# Side-chain changes in a nanobody designed against a Leminorella N-acetyltransferase domain-containing protein

The target was an N-acetyltransferase domain-containing protein from Leminorella.

Target sequence: MNVILVKTEPDDVWLAESLSQYNTADYYAKYGISWKTHLFTTNWEMRENYRVVYDDTHVGFLMLEAEPESGELYIHDLQLDKAYQRRGIGSQVLTLIERLARQREIQHLRLSVFIDSPAQALYGSRGFVVVNQNESRVSLYKRL

Starting nanobody, numbered sequentially along the chain: EVQLVESGGGLVQAGGSLRLSCVASGITIEGFLMAWYRQPPGNERDWVATILDDEANYADSVKGRFTVSRDNAKNTLYLQMNSLEPEDTATYYCWDATRRIWGQGTLVTVSS

Predicted structure:
């Protein structure tokens, strides 16, 4: 398997929005959250974004934010096309993120996921622990 | 040549209905994440609906009024728009999210 993170192109925001909306639609409905394009595109413009490429196929995206002062890297969104889920690609992306963080001398990884998301199992298997929770989401943390 | 070509736009009075079509050529849309977007005059592009297989999702502003569907035999994506409001005035775009292909758009104008 060969997973790489690649610089985004202008239309990648629309792939990212469509994929994130599709993958999270049931959670948005369950928790009464409205999807708004402007919020997604504004966040996209403020973040460090990558294509997730598997065997030359653009299979997803990654949205990061580094805070060097606190030594933290936030994983704001990581989404894979449904056809490419559950193939170890998410775990390989996390390996690349950890490498990137170490290269930048970042020690703390953070993210949140919906409480009932199966993605918790992936993050748990990679050493993330729950550090906070509200009605809909858990906050996860890993020290490198 | 790979193309998505929208049609069915036009002028309609408030409360009316329109059905938009997006015909794909050079690719097959079955099994791929497809979407409708719209761009109101002078505004940014907004997500309208997404469909993959039999699962469709809608923006809150169109839920209950719009229906996205697909005819795989005709390689065509549809958007049925009912109870149209002046705020629905926009250019509507078909989007293949997986292959990052836009159609050229079809203009819908809803008059009060």

All structures were predicted, and every binding outcome was computed from their interfaces rather than measured.

Trial 1. The CDR2 change E55P made the nanobody a better predicted binder than the starting design, and the variant became the reference. The binder's Glu55 had packed against the target's Tyr22 and hydrogen-bonded to it, whereas proline made no lasting contact. Binder contacts from Asn57 to Ala25 and from Arg100 to His58 also loosened. The contacts therefore did not explain the gain, which may have come from proline stiffening the loop.

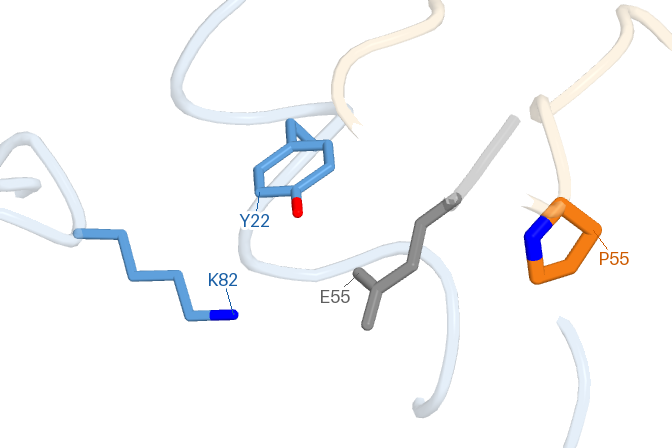
E55P near the target's Tyr22 and Lys82, with the old side chain in gray, the new one in orange and target residues in blue. Throughout, dashed lines are the polar contacts of just the one model drawn; the text follows the consensus of the predictions, so the two can differ.

Trial 2. With L33N, N57A and R100E together, computed binding fell sharply, and the reference was kept. No reliable complex emerged. In the reference, Leu33 of CDR1 rested on the target's helical Ser18, Leu19 and Tyr22, Asn57 of CDR2 only grazed the target, and Arg100 of CDR3 formed a salt bridge with its Asp12. Lost hydrophobic packing and charge reversal were both plausible causes, but could not be separated.

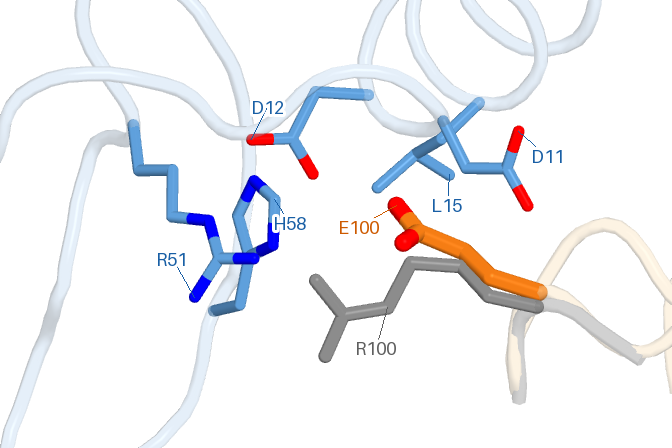
R100E, overlaid on the reference pose, with the target's Asp11, Asp12, Leu15, Arg51 and His58.

Trial 3. The combination of L52Q, D53I and A97P was predicted to be harmless but brought no clear gain, and was not retained. In CDR2, Gln52 packed on the target's Tyr22 as leucine had, and position 53 went from brushing that residue to a backbone hydrogen bond with it. In CDR3, Pro97 settled against the target's Leu15 and Ser18, which alanine had scarcely reached. Additional contacts evidently did not guarantee a better prediction.

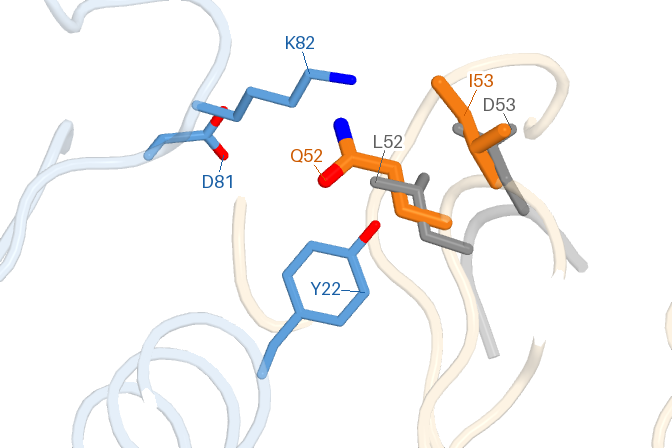
L52Q and D53I beside the target's Tyr22, Asp81 and Lys82.

Trial 4. On its own, L33F greatly weakened the modelled interaction and was discarded. Leucine had fitted against the target's Ser18, Leu19 and Tyr22, but with phenylalanine the nanobody could not be placed with confidence. Both side chains are hydrophobic, so the rigid, larger ring was probably too bulky for this spot on the helix.

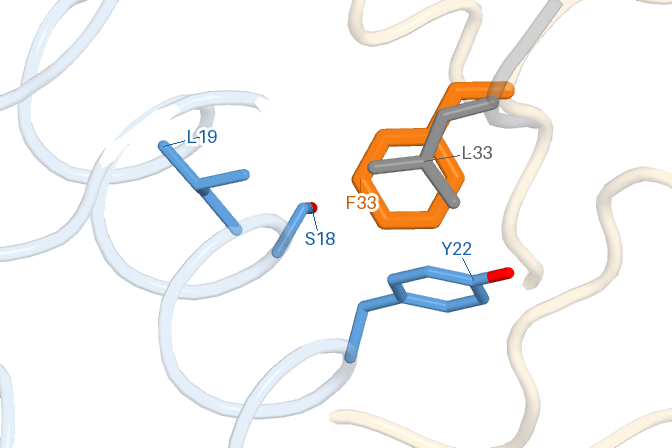
L33F with the target's Ser18, Leu19 and Tyr22.

Trial 5. L52E, R99N and R100A jointly gave a far poorer predicted binder, which was set aside. Its binding position was uncertain. The binder's Arg99 had made no steady contact, but Leu52 had packed on the target's Tyr22, and Arg100 had engaged Asp12, Leu15 and His58. Alanine could hardly replace those arginine interactions, although the acid at position 52 may also have contributed.

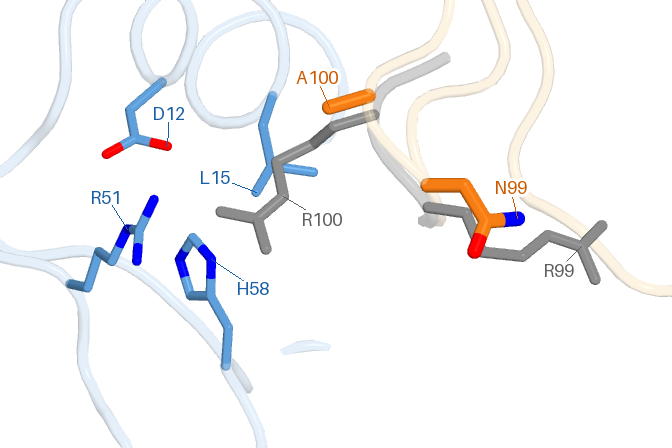
R100A and R99N with the target's Asp12, Leu15, Arg51 and His58.

Trial 6. Computed binding went down with P55G, so proline stayed. Glycine lightly touched the target's Tyr22, where proline had no steady contact, and the binder's Asn57 regained its packing on Ala25. Proline had now outperformed both glutamate and glycine while touching less, which suggested that this position mattered through loop shape.

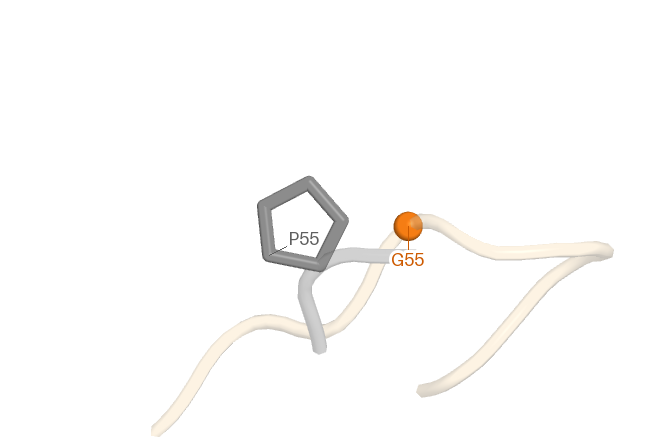
P55G, with no target residue close enough to be drawn.

Trial 7. Combining L33F, L52D and A97S was predicted to be very harmful, and none was kept. The model yielded no dependable arrangement of the two chains. The changes replaced both binder leucines that had packed on the target's Tyr22, along with an alanine that skimmed Leu15 and Ser18. Since L33F alone had produced a large loss, little could be concluded about the other two.

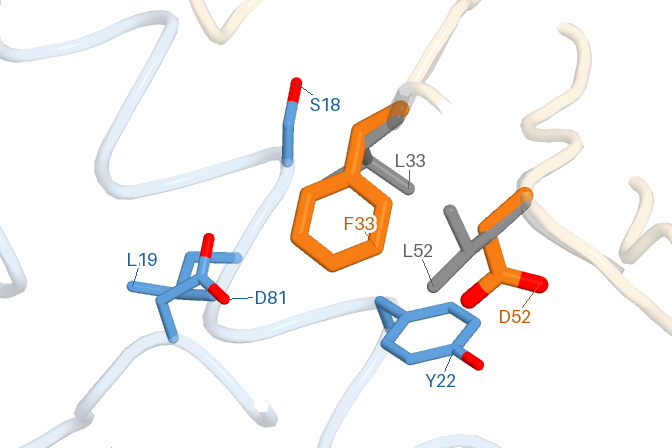
L33F and L52D, overlaid on the reference pose, with the target's Ser18, Leu19, Tyr22 and Asp81.

Trial 8. R100Y was predicted to weaken binding greatly, and arginine was retained. Tyrosine still packed on the target's Leu15 and hydrogen-bonded to His58, and it removed a positive charge from beside the target's Arg51. However, the salt bridge with Asp12 became a neutral hydrogen bond. The charge pairing apparently mattered more than any repulsion from Arg51.

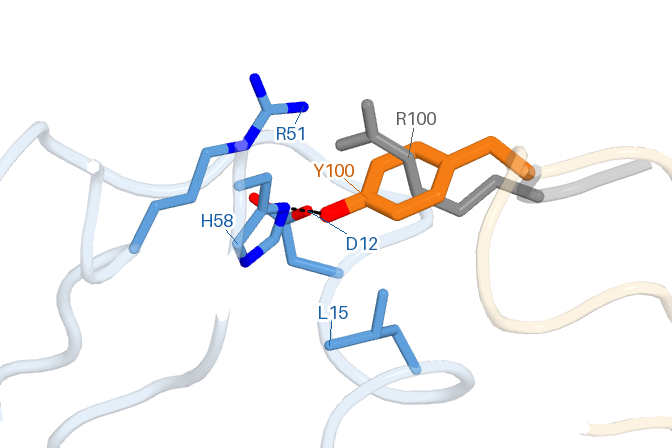
R100Y among the target's Asp12, Leu15, Arg51 and His58.

Trial 9. The modelled interaction became much stronger with L52Y, which was carried into a new reference. Leucine had packed only on the target's Tyr22. Tyrosine kept that contact, extended to Asp81 and Lys82 in a neighbouring target loop, and hydrogen-bonded to Asp81. The binder's Asp54 also gained a hydrogen bond to Tyr22. A ring with a polar tip seemed well suited to spanning the helix and the loop.

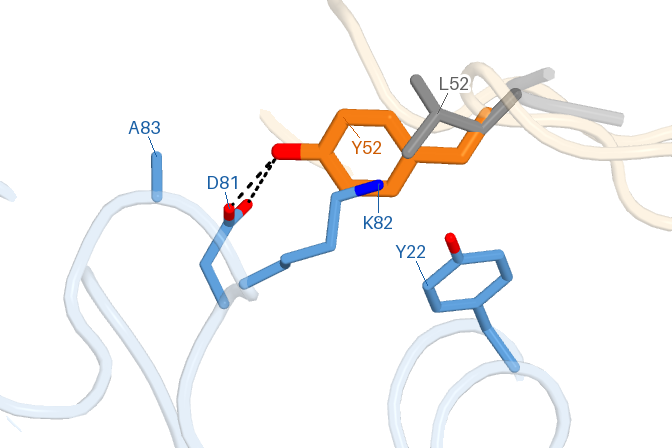
L52Y with the target's Tyr22, Asp81, Lys82 and Ala83.

Trial 10. After Y52E, computed binding dropped steeply, and the reference stood. The aromatic side chain that had linked the target's Tyr22, Asp81 and Lys82 was gone, and no convincing complex was found. Glutamate probably both packed less well and repelled Asp81, a reading consistent with the earlier tolerance of neutral glutamine here.

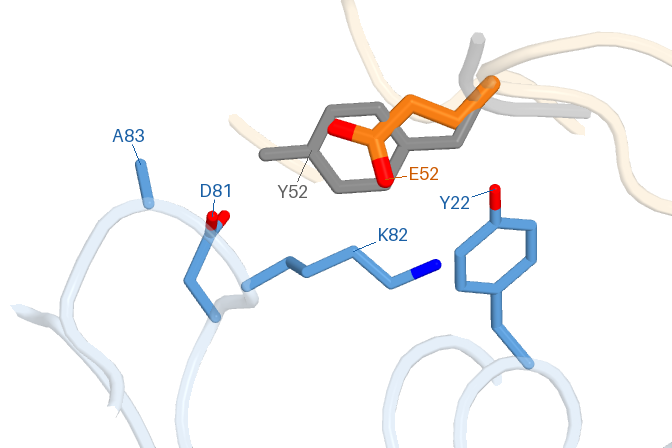
Y52E with the target's Tyr22, Asp81, Lys82 and Ala83.

Trial 11. D53Q produced a much poorer predicted binder and was dropped. In the Tyr52 reference, the binder's Asp53 formed a salt bridge with the target's Lys82, whereas glutamine merely grazed Tyr22. Losing the bridge without gaining another firm contact may have accounted for the decline.

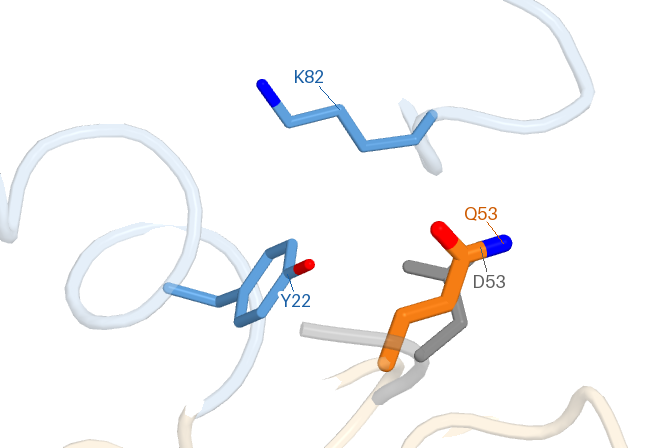
D53Q near the target's Tyr22 and Lys82.

Trial 12. D54P left computed binding essentially unchanged and was not adopted. The binder's Asp54 had hydrogen-bonded to the target's Tyr22 and formed a salt bridge with Lys82, and proline kept neither. Those interactions may have been worth little, or added loop rigidity may have offset their loss.

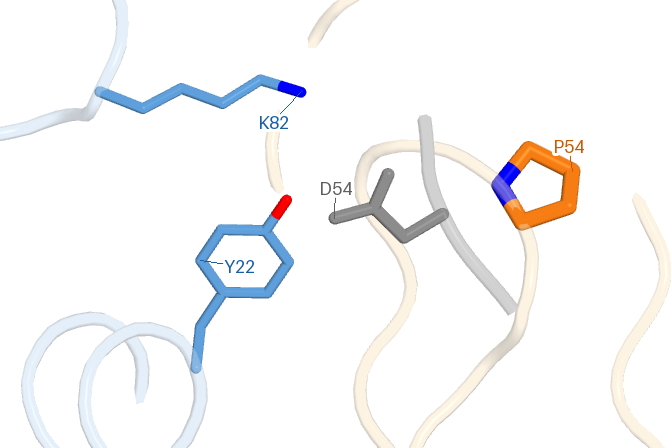
D54P near the target's Tyr22 and Lys82.

Trial 13. The CDR1 change A35W was predicted to be severely harmful, so alanine remained. The small methyl group had lain just within reach of the target's Ser18, and with tryptophan the nanobody had no well-defined placement. The light contact probably reflected a tight space, with no room for an indole ring.

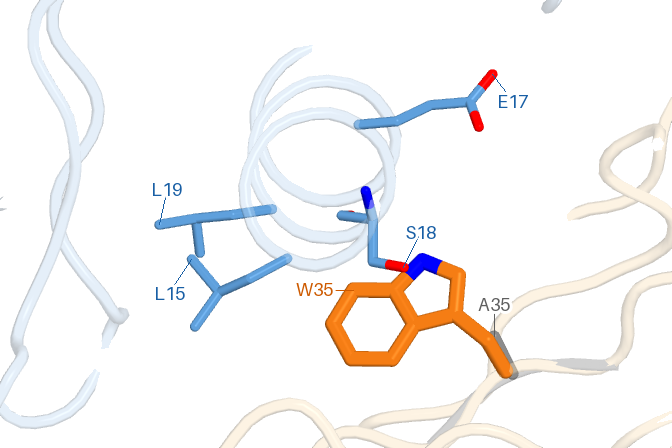
A35W, overlaid on the reference pose, with the target's Leu15, Glu17, Ser18 and Leu19.

Trial 14. With N57K the modelled interaction got much weaker, and the change was rejected. Lysine preserved asparagine's packing on the target's Ala25 and added a salt bridge with Asp26. Elsewhere, hydrogen bonds were lost from the binder's Tyr37, Asp46 and Asp54 to the target's Ser18, Thr37 and Tyr22, respectively. The new charge pair may have come at the cost of the wider fit.

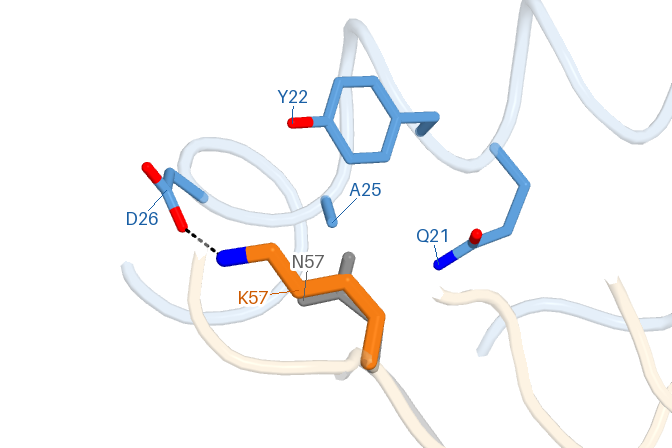
N57K with the target's Gln21, Tyr22, Ala25 and Asp26.

Trial 15. Together, L33I, D53R and T98L were predicted to strengthen binding, and all entered the reference. Ile33 kept the target's Ser18 and Tyr22 but released Leu19. Arg53 exchanged the salt bridge with Lys82 for packing against it and a backbone hydrogen bond to Tyr22, so an acid was not essential there. In CDR3, Leu98 packed on the target's Leu15, Leu19 and Asp81, where threonine had made only glancing contact. The binder's Arg100 gained a salt bridge to Glu9 and its Trp102 a hydrogen bond to Asp11, while Tyr37 and Asp54 lost their bonds to Ser18 and Tyr22. No single change could be credited.

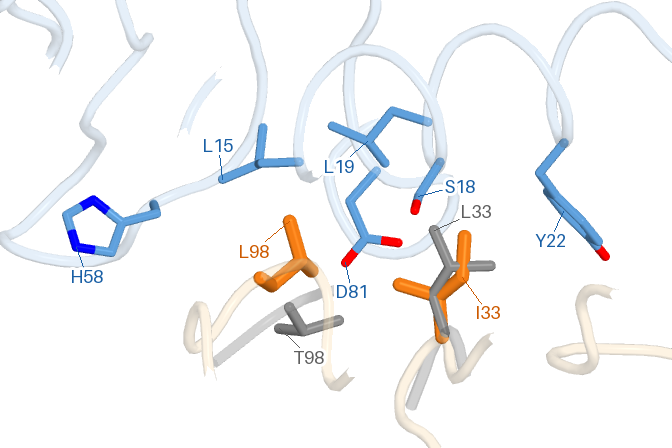
L33I and T98L with the target's Leu15, Ser18, Leu19, Tyr22, His58 and Asp81.

Trial 16. Computed binding went down substantially with R100S, which was not kept. Arginine had paired with the target's Glu9 and Asp12, packed on Leu15, Arg51 and His58, and hydrogen-bonded to His58. Serine only brushed Asp12 and Leu15. Taken with the tyrosine result, this implied a need for both reach and positive charge.

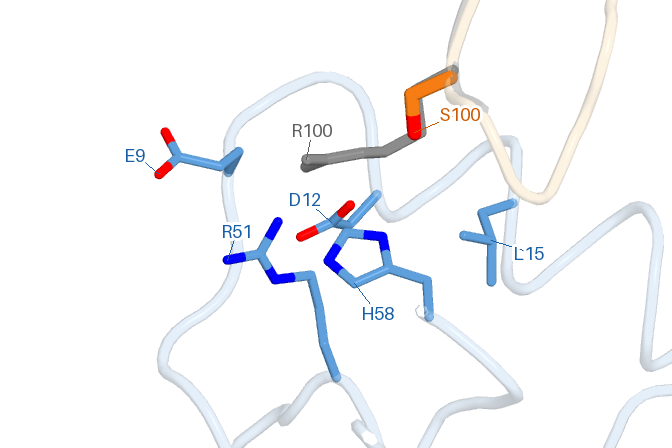
R100S with the target's Glu9, Asp12, Leu15, Arg51 and His58.

Trial 17. A35I also gave a far poorer predicted binder, leaving the reference as it was. Alanine's faint contact with the target's Ser18 gave way to a complex that could not be modelled reliably. Even a branched side chain much smaller than tryptophan seemed to overcrowd this position.

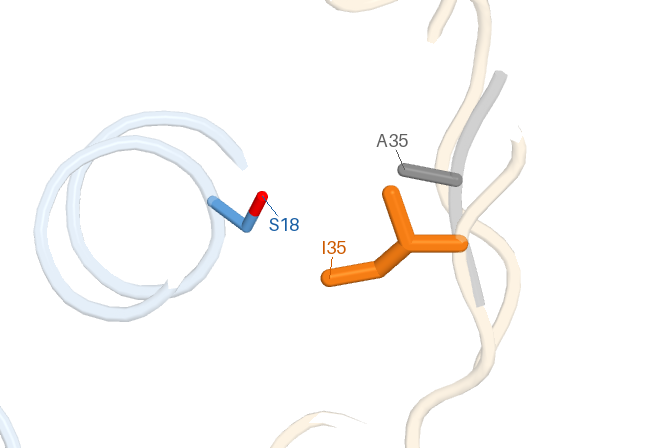
A35I beside the target's Ser18.

Trial 18. L98R was predicted to weaken binding, and leucine was kept. Arginine made no stable contact, and the binder's Phe32 took over the packing on the target's Leu15, Leu19 and Asp81. The binder's Arg45 and Trp95 lost interactions with Trp14, and Arg100 lost its bridge to Glu9. Despite the nearby Asp81, this patch appeared to prefer a hydrophobic side chain.

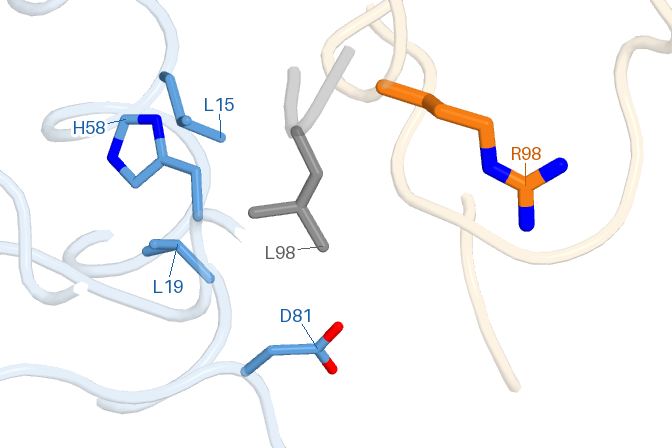
L98R with the target's Leu15, Leu19, His58 and Asp81.

The best design overall came from trial 15 and carried L33I, L52Y, D53R, E55P and T98L. It was a far better predicted binder than the starting nanobody, with a confidently modelled interface.

Final sequence: EVQLVESGGGLVQAGGSLRLSCVASGITIEGFIMAWYRQPPGNERDWVATIYRDPANYADSVKGRFTVSRDNAKNTLYLQMNSLEPEDTATYYCWDALRRIWGQGTLVTVSS

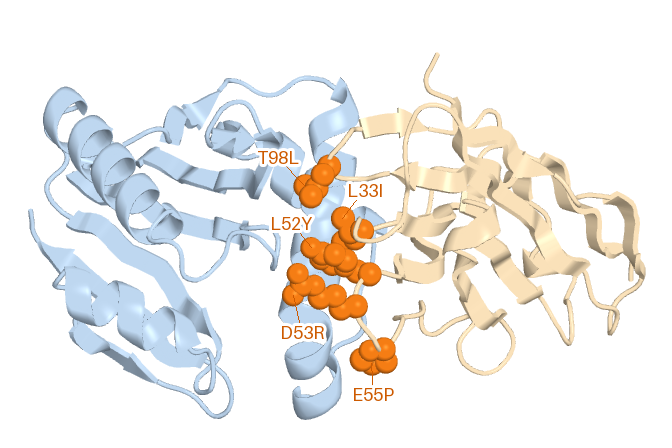
The final complex, with the target in pale blue, the binder in pale orange and side chains differing from the start as orange spheres.

Overall, the predictions favored a binder that covered the target's helical face from Trp14 to Tyr22. The binder's Tyr37, Arg45, Trp95 and Trp102 packed on Trp14, while Trp47, Thr50 and Asp60 engaged the region of Gln21, Ser34 and Trp35, although none of these was varied. The clearest preferences were for tyrosine at binder position 52, spanning the target's Tyr22 and Asp81, and arginine at 100, reaching Glu9 and Asp12. The models also favored leucine or isoleucine at 33, alanine at 35, proline at 55 and leucine at 98. They disfavored a bulky ring at 33, larger side chains at 35, an acid at 52, glutamine at 53, lysine at 57, arginine at 98 and loss of the positive charge at 100.